User: The target is the periplasmic mercury ion-binding protein from Pseudomonadota.

Target sequence: MKNLILIMSMFISFGVTAAEKTVTLDVPGMFCPTCPITVKKSLINVDGVKDVKVSLKDKTAIVTYEDEAADVEDLTFATENSGYPSTVRK

Starting nanobody, numbered sequentially along the chain: QVQLQESGGGLVQAGGSLRLTCALSERTDSLYAMGWFRQPPGKEREFVAALRVKNGMTHYTDSVKGRFTISRDNAENTLYLQMNSLKTEDTAVYYCAAAREGLGPRPEYYNYWGQGTQVTVSS

In silico complex, binder last:
């Protein structure tokens, strides 16, 4: 299976495979039913973000993003700029 | 120690344009982040625009999106703010800022500041 995948990679994609990362942000200021909408919108609009899952109950945003396009600080910038400061969960 | 000096401010009529220039004492690619803040009369300094140097990503406060553009020229050690479609609400002292680490919309993220340049937009 690994050898077959390697052969396909050599013939089909000699190009760069974009590295995806997933990070969890703590967003403690989400107290309202519409707060998750604002937080999600702020994050999805960051170039390189692929997916955002926001939980009002847990006060979190789980963000999947391209590592070469965005840094974690671009994500926390976006939420803070929208009125929802966040921190990276380890 | 990075030294920053703004220029290009002045008096302009609403709807007009200005280009602010920030001269840096070193190359812009030696920095983590650069940005512009402004202080309107009688108000606290507020975020306008920021640039993450490594990936080139730009960030704007909502009131200036589509009208202002932050950019840099590393060969000239310069940060710019192109301001189009100016409104009287844009009247402020504009400050250039830079950071060696950290990026965000609050002044505390930035280690180095210029002296400011006045922009006055008349109706």
């Amino acid at each position: 299976m690994k050898n077959l995948i390697l052969i396909m990679s050599m013939f089909i994609s000699f190009g760069v495979t974009a590295a995806e990362k997933t990070v969890t942000l703590d967003v403690p200021g989400m107290f309202c039913p519409t707060c998750p909408i604002t937080v999600k919108k702020s994050l999805i609009n960051v170039d390189g973000v692929k997916d955002v899952k926001v939980s009002l109950k847990d006060k979190t945003a789980i963000v999947t993003y391209e590592d070469e396009a965005a840094d974690v600080e671009d994500l926390t910038f976006a939420t803070e700029n929208s009125g929802y400061p966040s921190t990276v969960r380890k | 120690q990075v030294q920053l000096q703004e220029s290009g401010g002045g008096l302009v009529q609403a709807g007009g344009s200005l280009r602010l220039t920030c001269a840096l004492s070193e190359r812009t690619d030696s920095l983590y982040a650069m940005g512009w803040f402004r202080q309107p009369p009688g108000k606290e300094r507020e975020f306008v625009a920021a640039l993450r140097v490594k990936n080139g990503m730009t960030h704007y406060t909502d009131s200036v999106k589509g009208r202002f553009t932050i950019s840099r020229d590393n060969a000239e050690n310069t940060l710019y703010l192109q301001m189009n479609s100016l409104k009287t609400e844009d009247t402020a002292v504009y400050y250039c800022a830079a950071a060696r680490e950290g990026l965000g919309p609050r002044p505390e993220y930035y280690n180095y500041w210029g002296q400011g340049t006045q922009v006055t937009v008349s109706s």

Expert: The structures and binding effects discussed here are a prediction model's presumably sensible guesses, and none has been measured.

User: What does Y32F/N55R/R106K/Y109I do to the starting nanobody?

Expert: It is predicted to impair binding severely. In CDR2, R55 trades asparagine's hydrogen bond to target D74 for salt bridges to target D67 and D71, and K106 in CDR3 keeps the salt bridge to target E80. However, F32 in CDR1 lacks the hydroxyl that bonded to target E73, and I109 in CDR3 gives up tyrosine's hydrogen bond and packing with E80. Those losses may outweigh the new bridges, but the four swaps cannot be separated here.

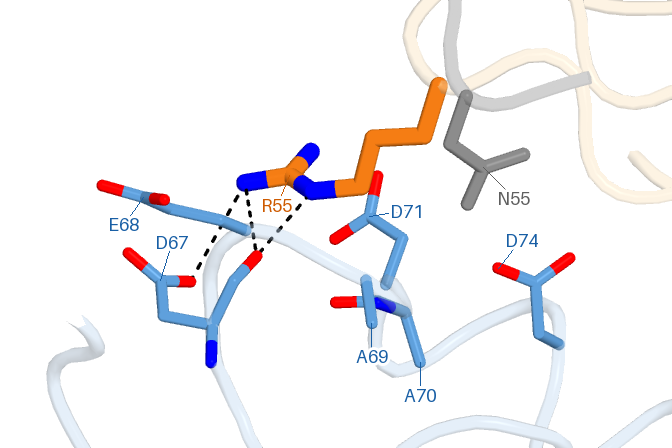
N55R beside target D67 to D71 and D74, with the old side chain gray, the new one orange and target residues blue. Dashes in these pictures mark polar contacts in a single prediction; a bond that most other predictions lack is treated as absent in the text.

User: What about Y32F/L103N/G104I/P105L?

Expert: This design ranks far lower than the start, and the model cannot place it reliably on the target. In the starting CDR3, L103 lies against target E73, D74 and F77, and P105 against target F77, E80 and N81. Making one polar and enlarging the other, along with the glycine between them, plausibly spoils the fit around the F77 ring.

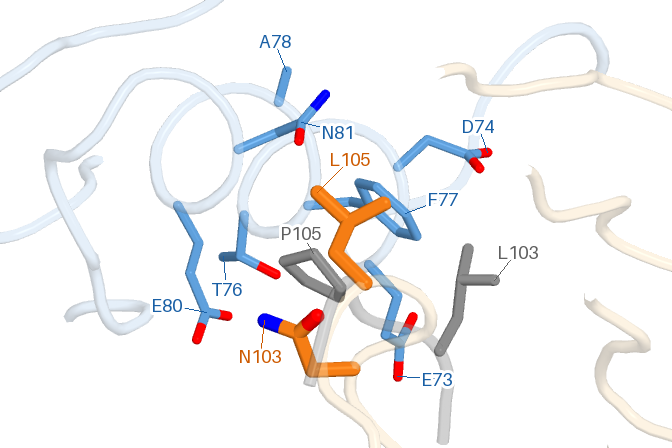
L103N and P105L overlaid on the earlier pose, near target E73, D74, F77, E80 and N81.

User: How does H59E/G104A/P105N/Y109I fare?

Expert: It is a much poorer predicted binder than the start, with no dependable docking. H59 in CDR2 hydrogen-bonds to target D74 and rests against target F77, so glutamate there would put two negative charges together. The design also replaces P105 and Y109, leaving several possible culprits.

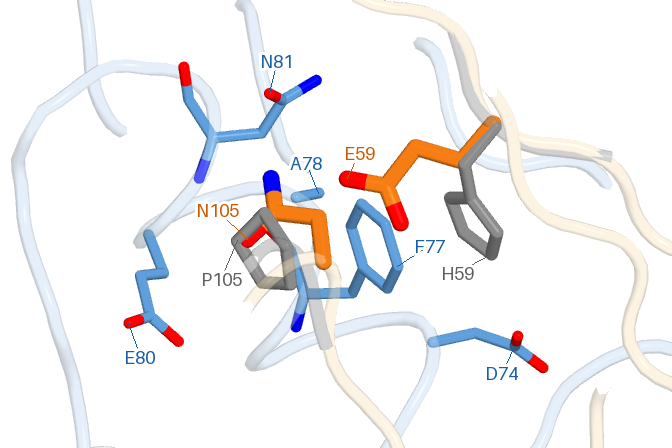
P105N and H59E overlaid on the earlier pose, near target D74, F77, E80 and N81.

User: And P105F alone?

Expert: That is a large predicted loss, and the binding position becomes uncertain. Proline fits compactly against the target helix at F77, E80 and N81. Phenylalanine may be too bulky, or the loop may need proline's constrained backbone.

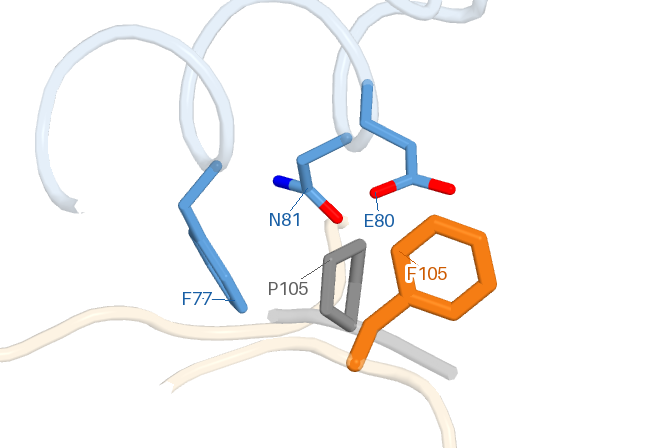
P105F with target F77, E80 and N81.

User: What happens with a small residue there, P105A?

Expert: It also falls far below the start in silico, again without a trustworthy pose, so bulk cannot be the whole explanation. Proline probably both shapes CDR3 and supplies a snug nonpolar surface for target F77.

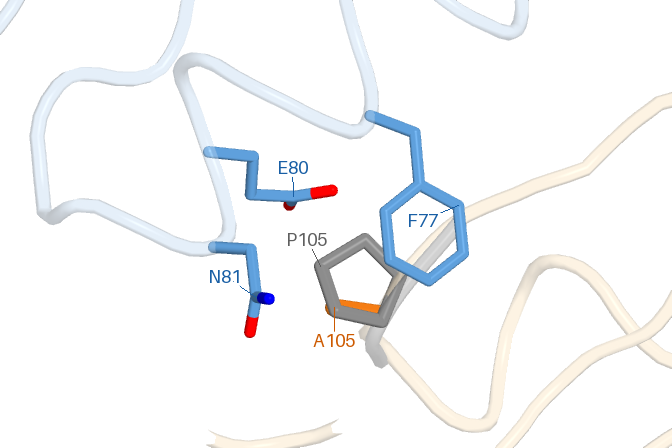
P105A with target F77, E80 and N81.

User: What comes of Y32T/N55G/H59Q/L103F?

Expert: Predicted binding is heavily impaired relative to the start, and no clear arrangement emerges. The swaps replace the residues that hydrogen-bond to target E73 and D74, and put a large ring where L103 meets target F77. Any of these could contribute.

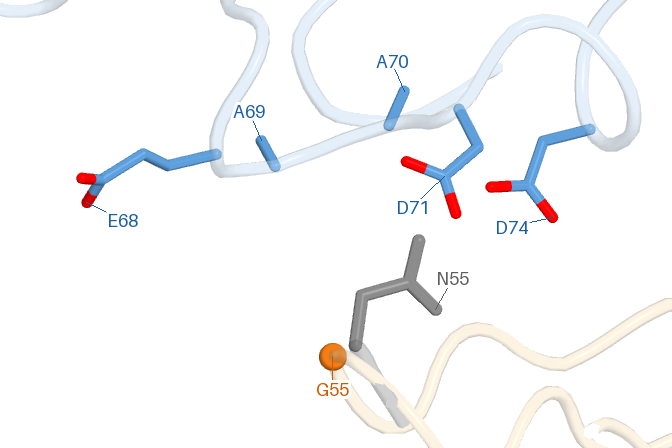
N55G overlaid on the earlier pose, near target E68 to D71 and D74.

User: How about Y32D/N55R/L103V/Y109F?

Expert: It outperforms the start in silico and becomes the best design so far. R55 lets go of target D74 and reaches along a target loop, bridging to D67 and D71, bonding to the D67 backbone and lying across E68, A69 and A70. The binder's R52, already paired with target D71, adds salt bridges to target E73 and D74. The smaller V103 still touches target E73 and F77.

There are apparent costs: D32 puts a negative charge near target E73, and F109 loses the hydrogen bond to target E80. The arginine network may compensate, though N55R was also in the first design, so it does not guarantee a gain.

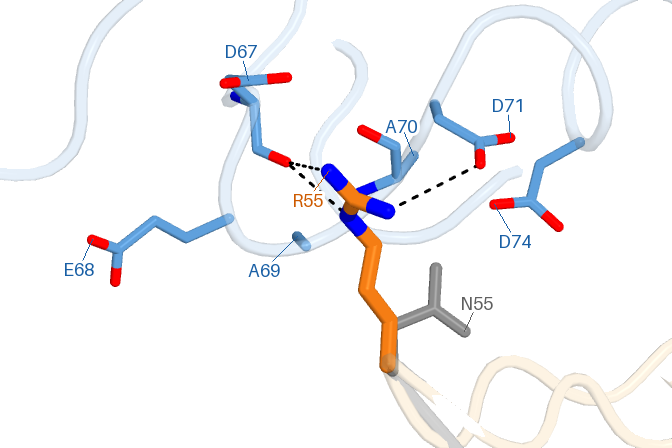
N55R with target D67 to D71 and D74.

User: Building on that, what does R52E/V103N/G104A/P105V do?

Expert: It ranks far below the best design so far, and its placement is unreliable. R52E reverses the charge facing target D71, E73 and D74, which should turn attraction into repulsion. The hydrophobic contacts of V103 and P105 with target F77 are altered too, so charge cannot take all the blame.

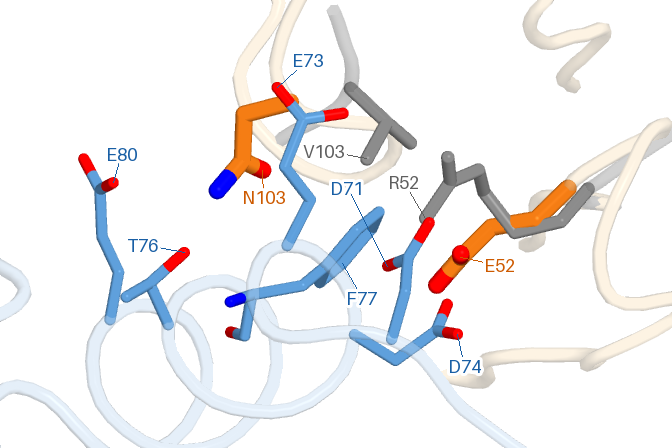
R52E and V103N overlaid on the earlier pose, near target D71, E73, D74 and F77.

User: What about V103A by itself?

Expert: This swap is predicted to improve binding, and it carries forward into the best design so far. Valine touches target E73 and F77, while alanine touches only F77. Having fewer contacts does not explain a gain, but a smaller side chain might ease crowding beside E73, where the binder's R52 also reaches.

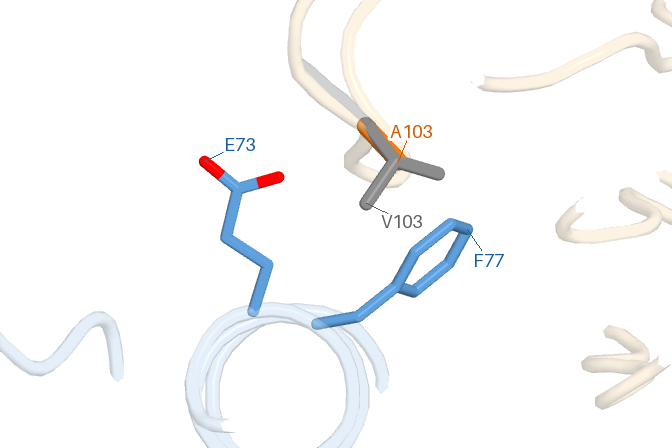
V103A with target E73 and F77.

User: And G104D on that background?

Expert: It is a poorer predicted binder, so glycine stays. G104 only grazes target F77, whereas aspartate brings a negative charge close to target E80. Repulsion is a likely cause, and the loop may also miss glycine's backbone freedom.

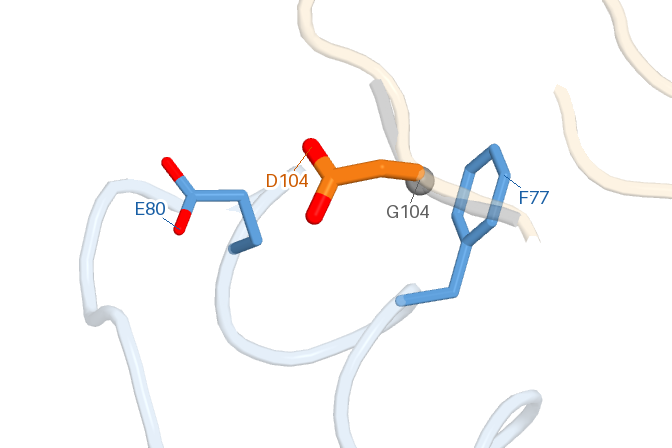
G104D with target F77 and E80.

User: How does R52G/P105Y/R106N/F109L compare?

Expert: It underperforms the best design so far by a wide margin in silico, and the model finds no convincing complex. Two arginines disappear: R52, with its bridges to target D71, E73 and D74, and R106, which pairs with target E80. Losing these charges and the proline together probably removes too many anchors.

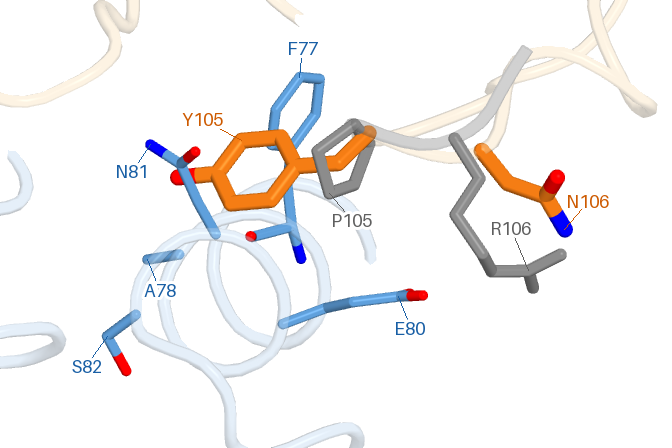
P105Y and R106N overlaid on the earlier pose, near target F77, E80 and N81.

User: What if only position 55 reverts, with R55N?

Expert: The result is a predicted loss. Asparagine recovers its hydrogen bond to target D74, but gives up the bridges to target D67 and D71 and the contacts along the loop between them. This isolates the arginine's contribution in this background, where its length and positive charge seem well suited to the acidic loop. R55 stays.

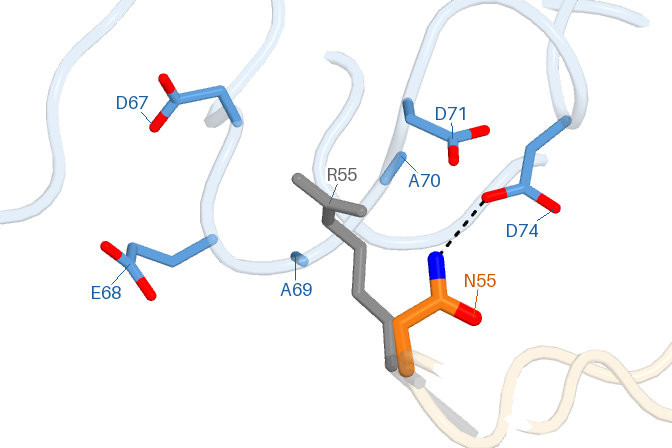
R55N with target D67 to D71 and D74.

User: What about A50S/R55N/M57K/T58A, all in CDR2?

Expert: That design ranks much lower than the best design so far. S50 still meets target F77, and position 58 makes no lasting contact before or after. M57 lies against target V46, D47, A70 and D74; lysine keeps most of that packing and bonds to the backbone of target D47 and A69, but forms no salt bridge. The drop exceeds that of R55N alone, so the other swaps probably add a cost, perhaps from placing a charge in methionine's partly nonpolar niche.

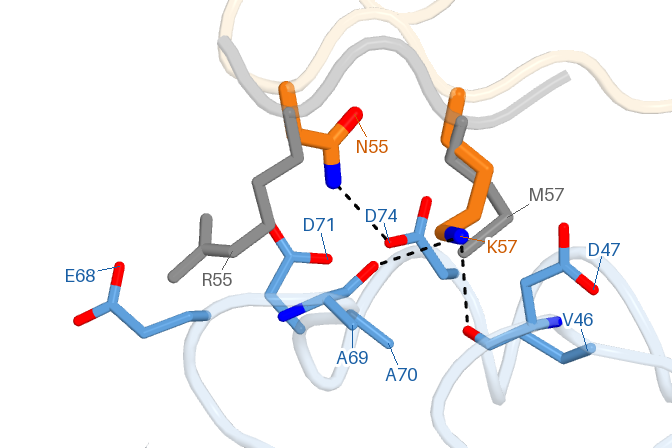
M57K and R55N with target V46, D47, E68 to D71 and D74.

User: And G102R/G104Q/P105A/F109V in CDR3?

Expert: It is predicted to impair binding greatly. R102 gains a salt bridge to target E73 where glycine hardly made contact, Q104 bonds to target T76, and A105 keeps proline's neighbours. Yet the binder's A103 loses touch with target F77, and V109 has no steady partner. Replacing two glycines and a proline may reshape the loop at a cost the new polar contacts cannot repay.

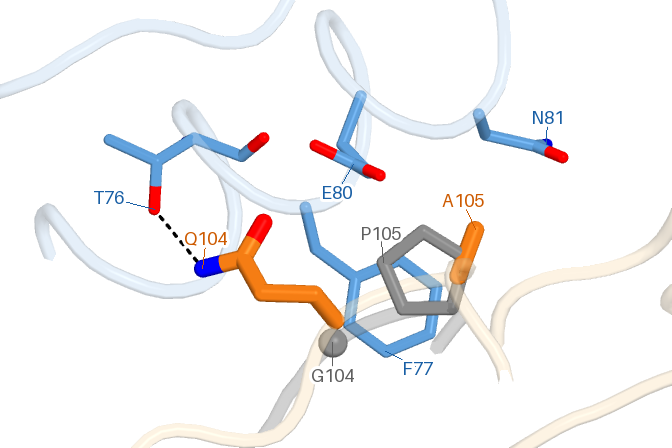
P105A and G104Q with target T76, F77, E80 and N81.

User: What does K54R/R55N/M57K/P105R give?

Expert: It gives a steep predicted loss, with the docking left in doubt. K54 has no stable target contact to begin with, while R55, M57 and P105 all sit in the interface. R55N and other replacements of P105 already rank lower on their own, and extra positive charge does not rescue this combination.

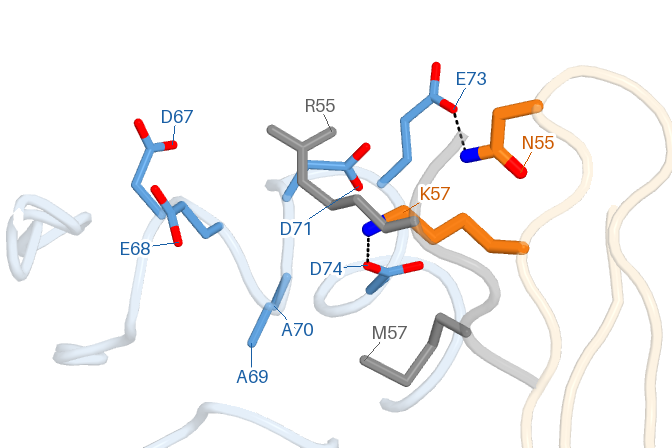
M57K and R55N with target D67 to D71, E73 and D74.

User: What about restoring the original leucine, with A103L?

Expert: It is a far poorer predicted binder than the best design so far. Leucine touches target E73 as well as F77, and R55 adds a backbone hydrogen bond to target E68, so the contacts alone do not account for the drop. Still, alanine outranks both valine and leucine in this background, which suggests limited room.

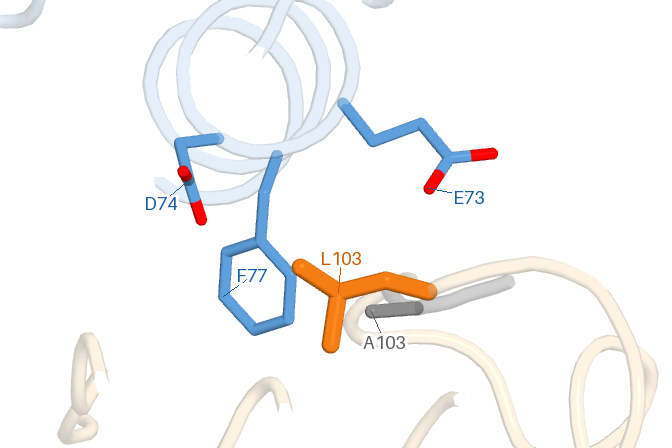
A103L with target E73, D74 and F77.

User: Which design is best overall?

Expert: The one carrying Y32D/N55R/L103A/Y109F, which ranks far higher than the start and has a confidently predicted interface.

Its sequence is: QVQLQESGGGLVQAGGSLRLTCALSERTDSLDAMGWFRQPPGKEREFVAALRVKRGMTHYTDSVKGRFTISRDNAENTLYLQMNSLKTEDTAVYYCAAAREGAGPRPEFYNYWGQGTQVTVSS

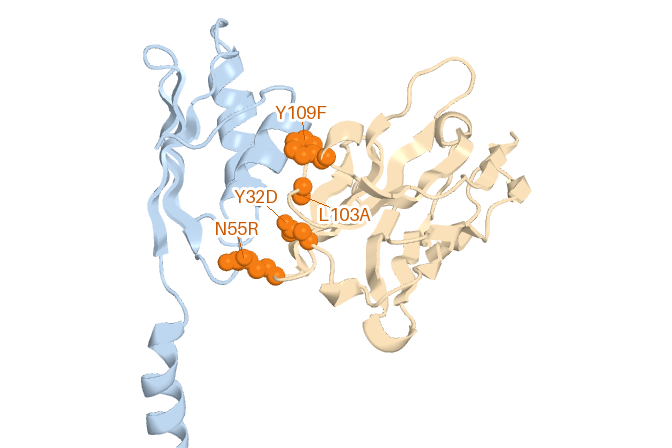
The final complex, with the target pale blue, the binder pale orange and side chains that differ from the start as orange spheres.

User: So what does this target want from a binder?

Expert: The predictions favor well-placed arginines facing its acidic residues, and a compact fit around its F77. On the binder, R52 pairs with target D71, E73 and D74, R55 with target D67 and D71, and R106 with target E80. The binder's H59 bonds to target D74, M57 fills the niche by target V46 and A70, and the Y60 backbone bonds to target N81. Binder F47, A50, H59, A103 and P105 surround the F77 ring.

Single swaps support arginine at 55, alanine at 103, glycine over aspartate at 104 and proline at 105. The other roles are inferred from contacts and combined swaps, and neither D32 nor F109 is shown to help by itself. The predictions argue against bulk at 103, negative charge near target E80, replacing P105, and adding polar contacts at the expense of the CDR3 loop's fit.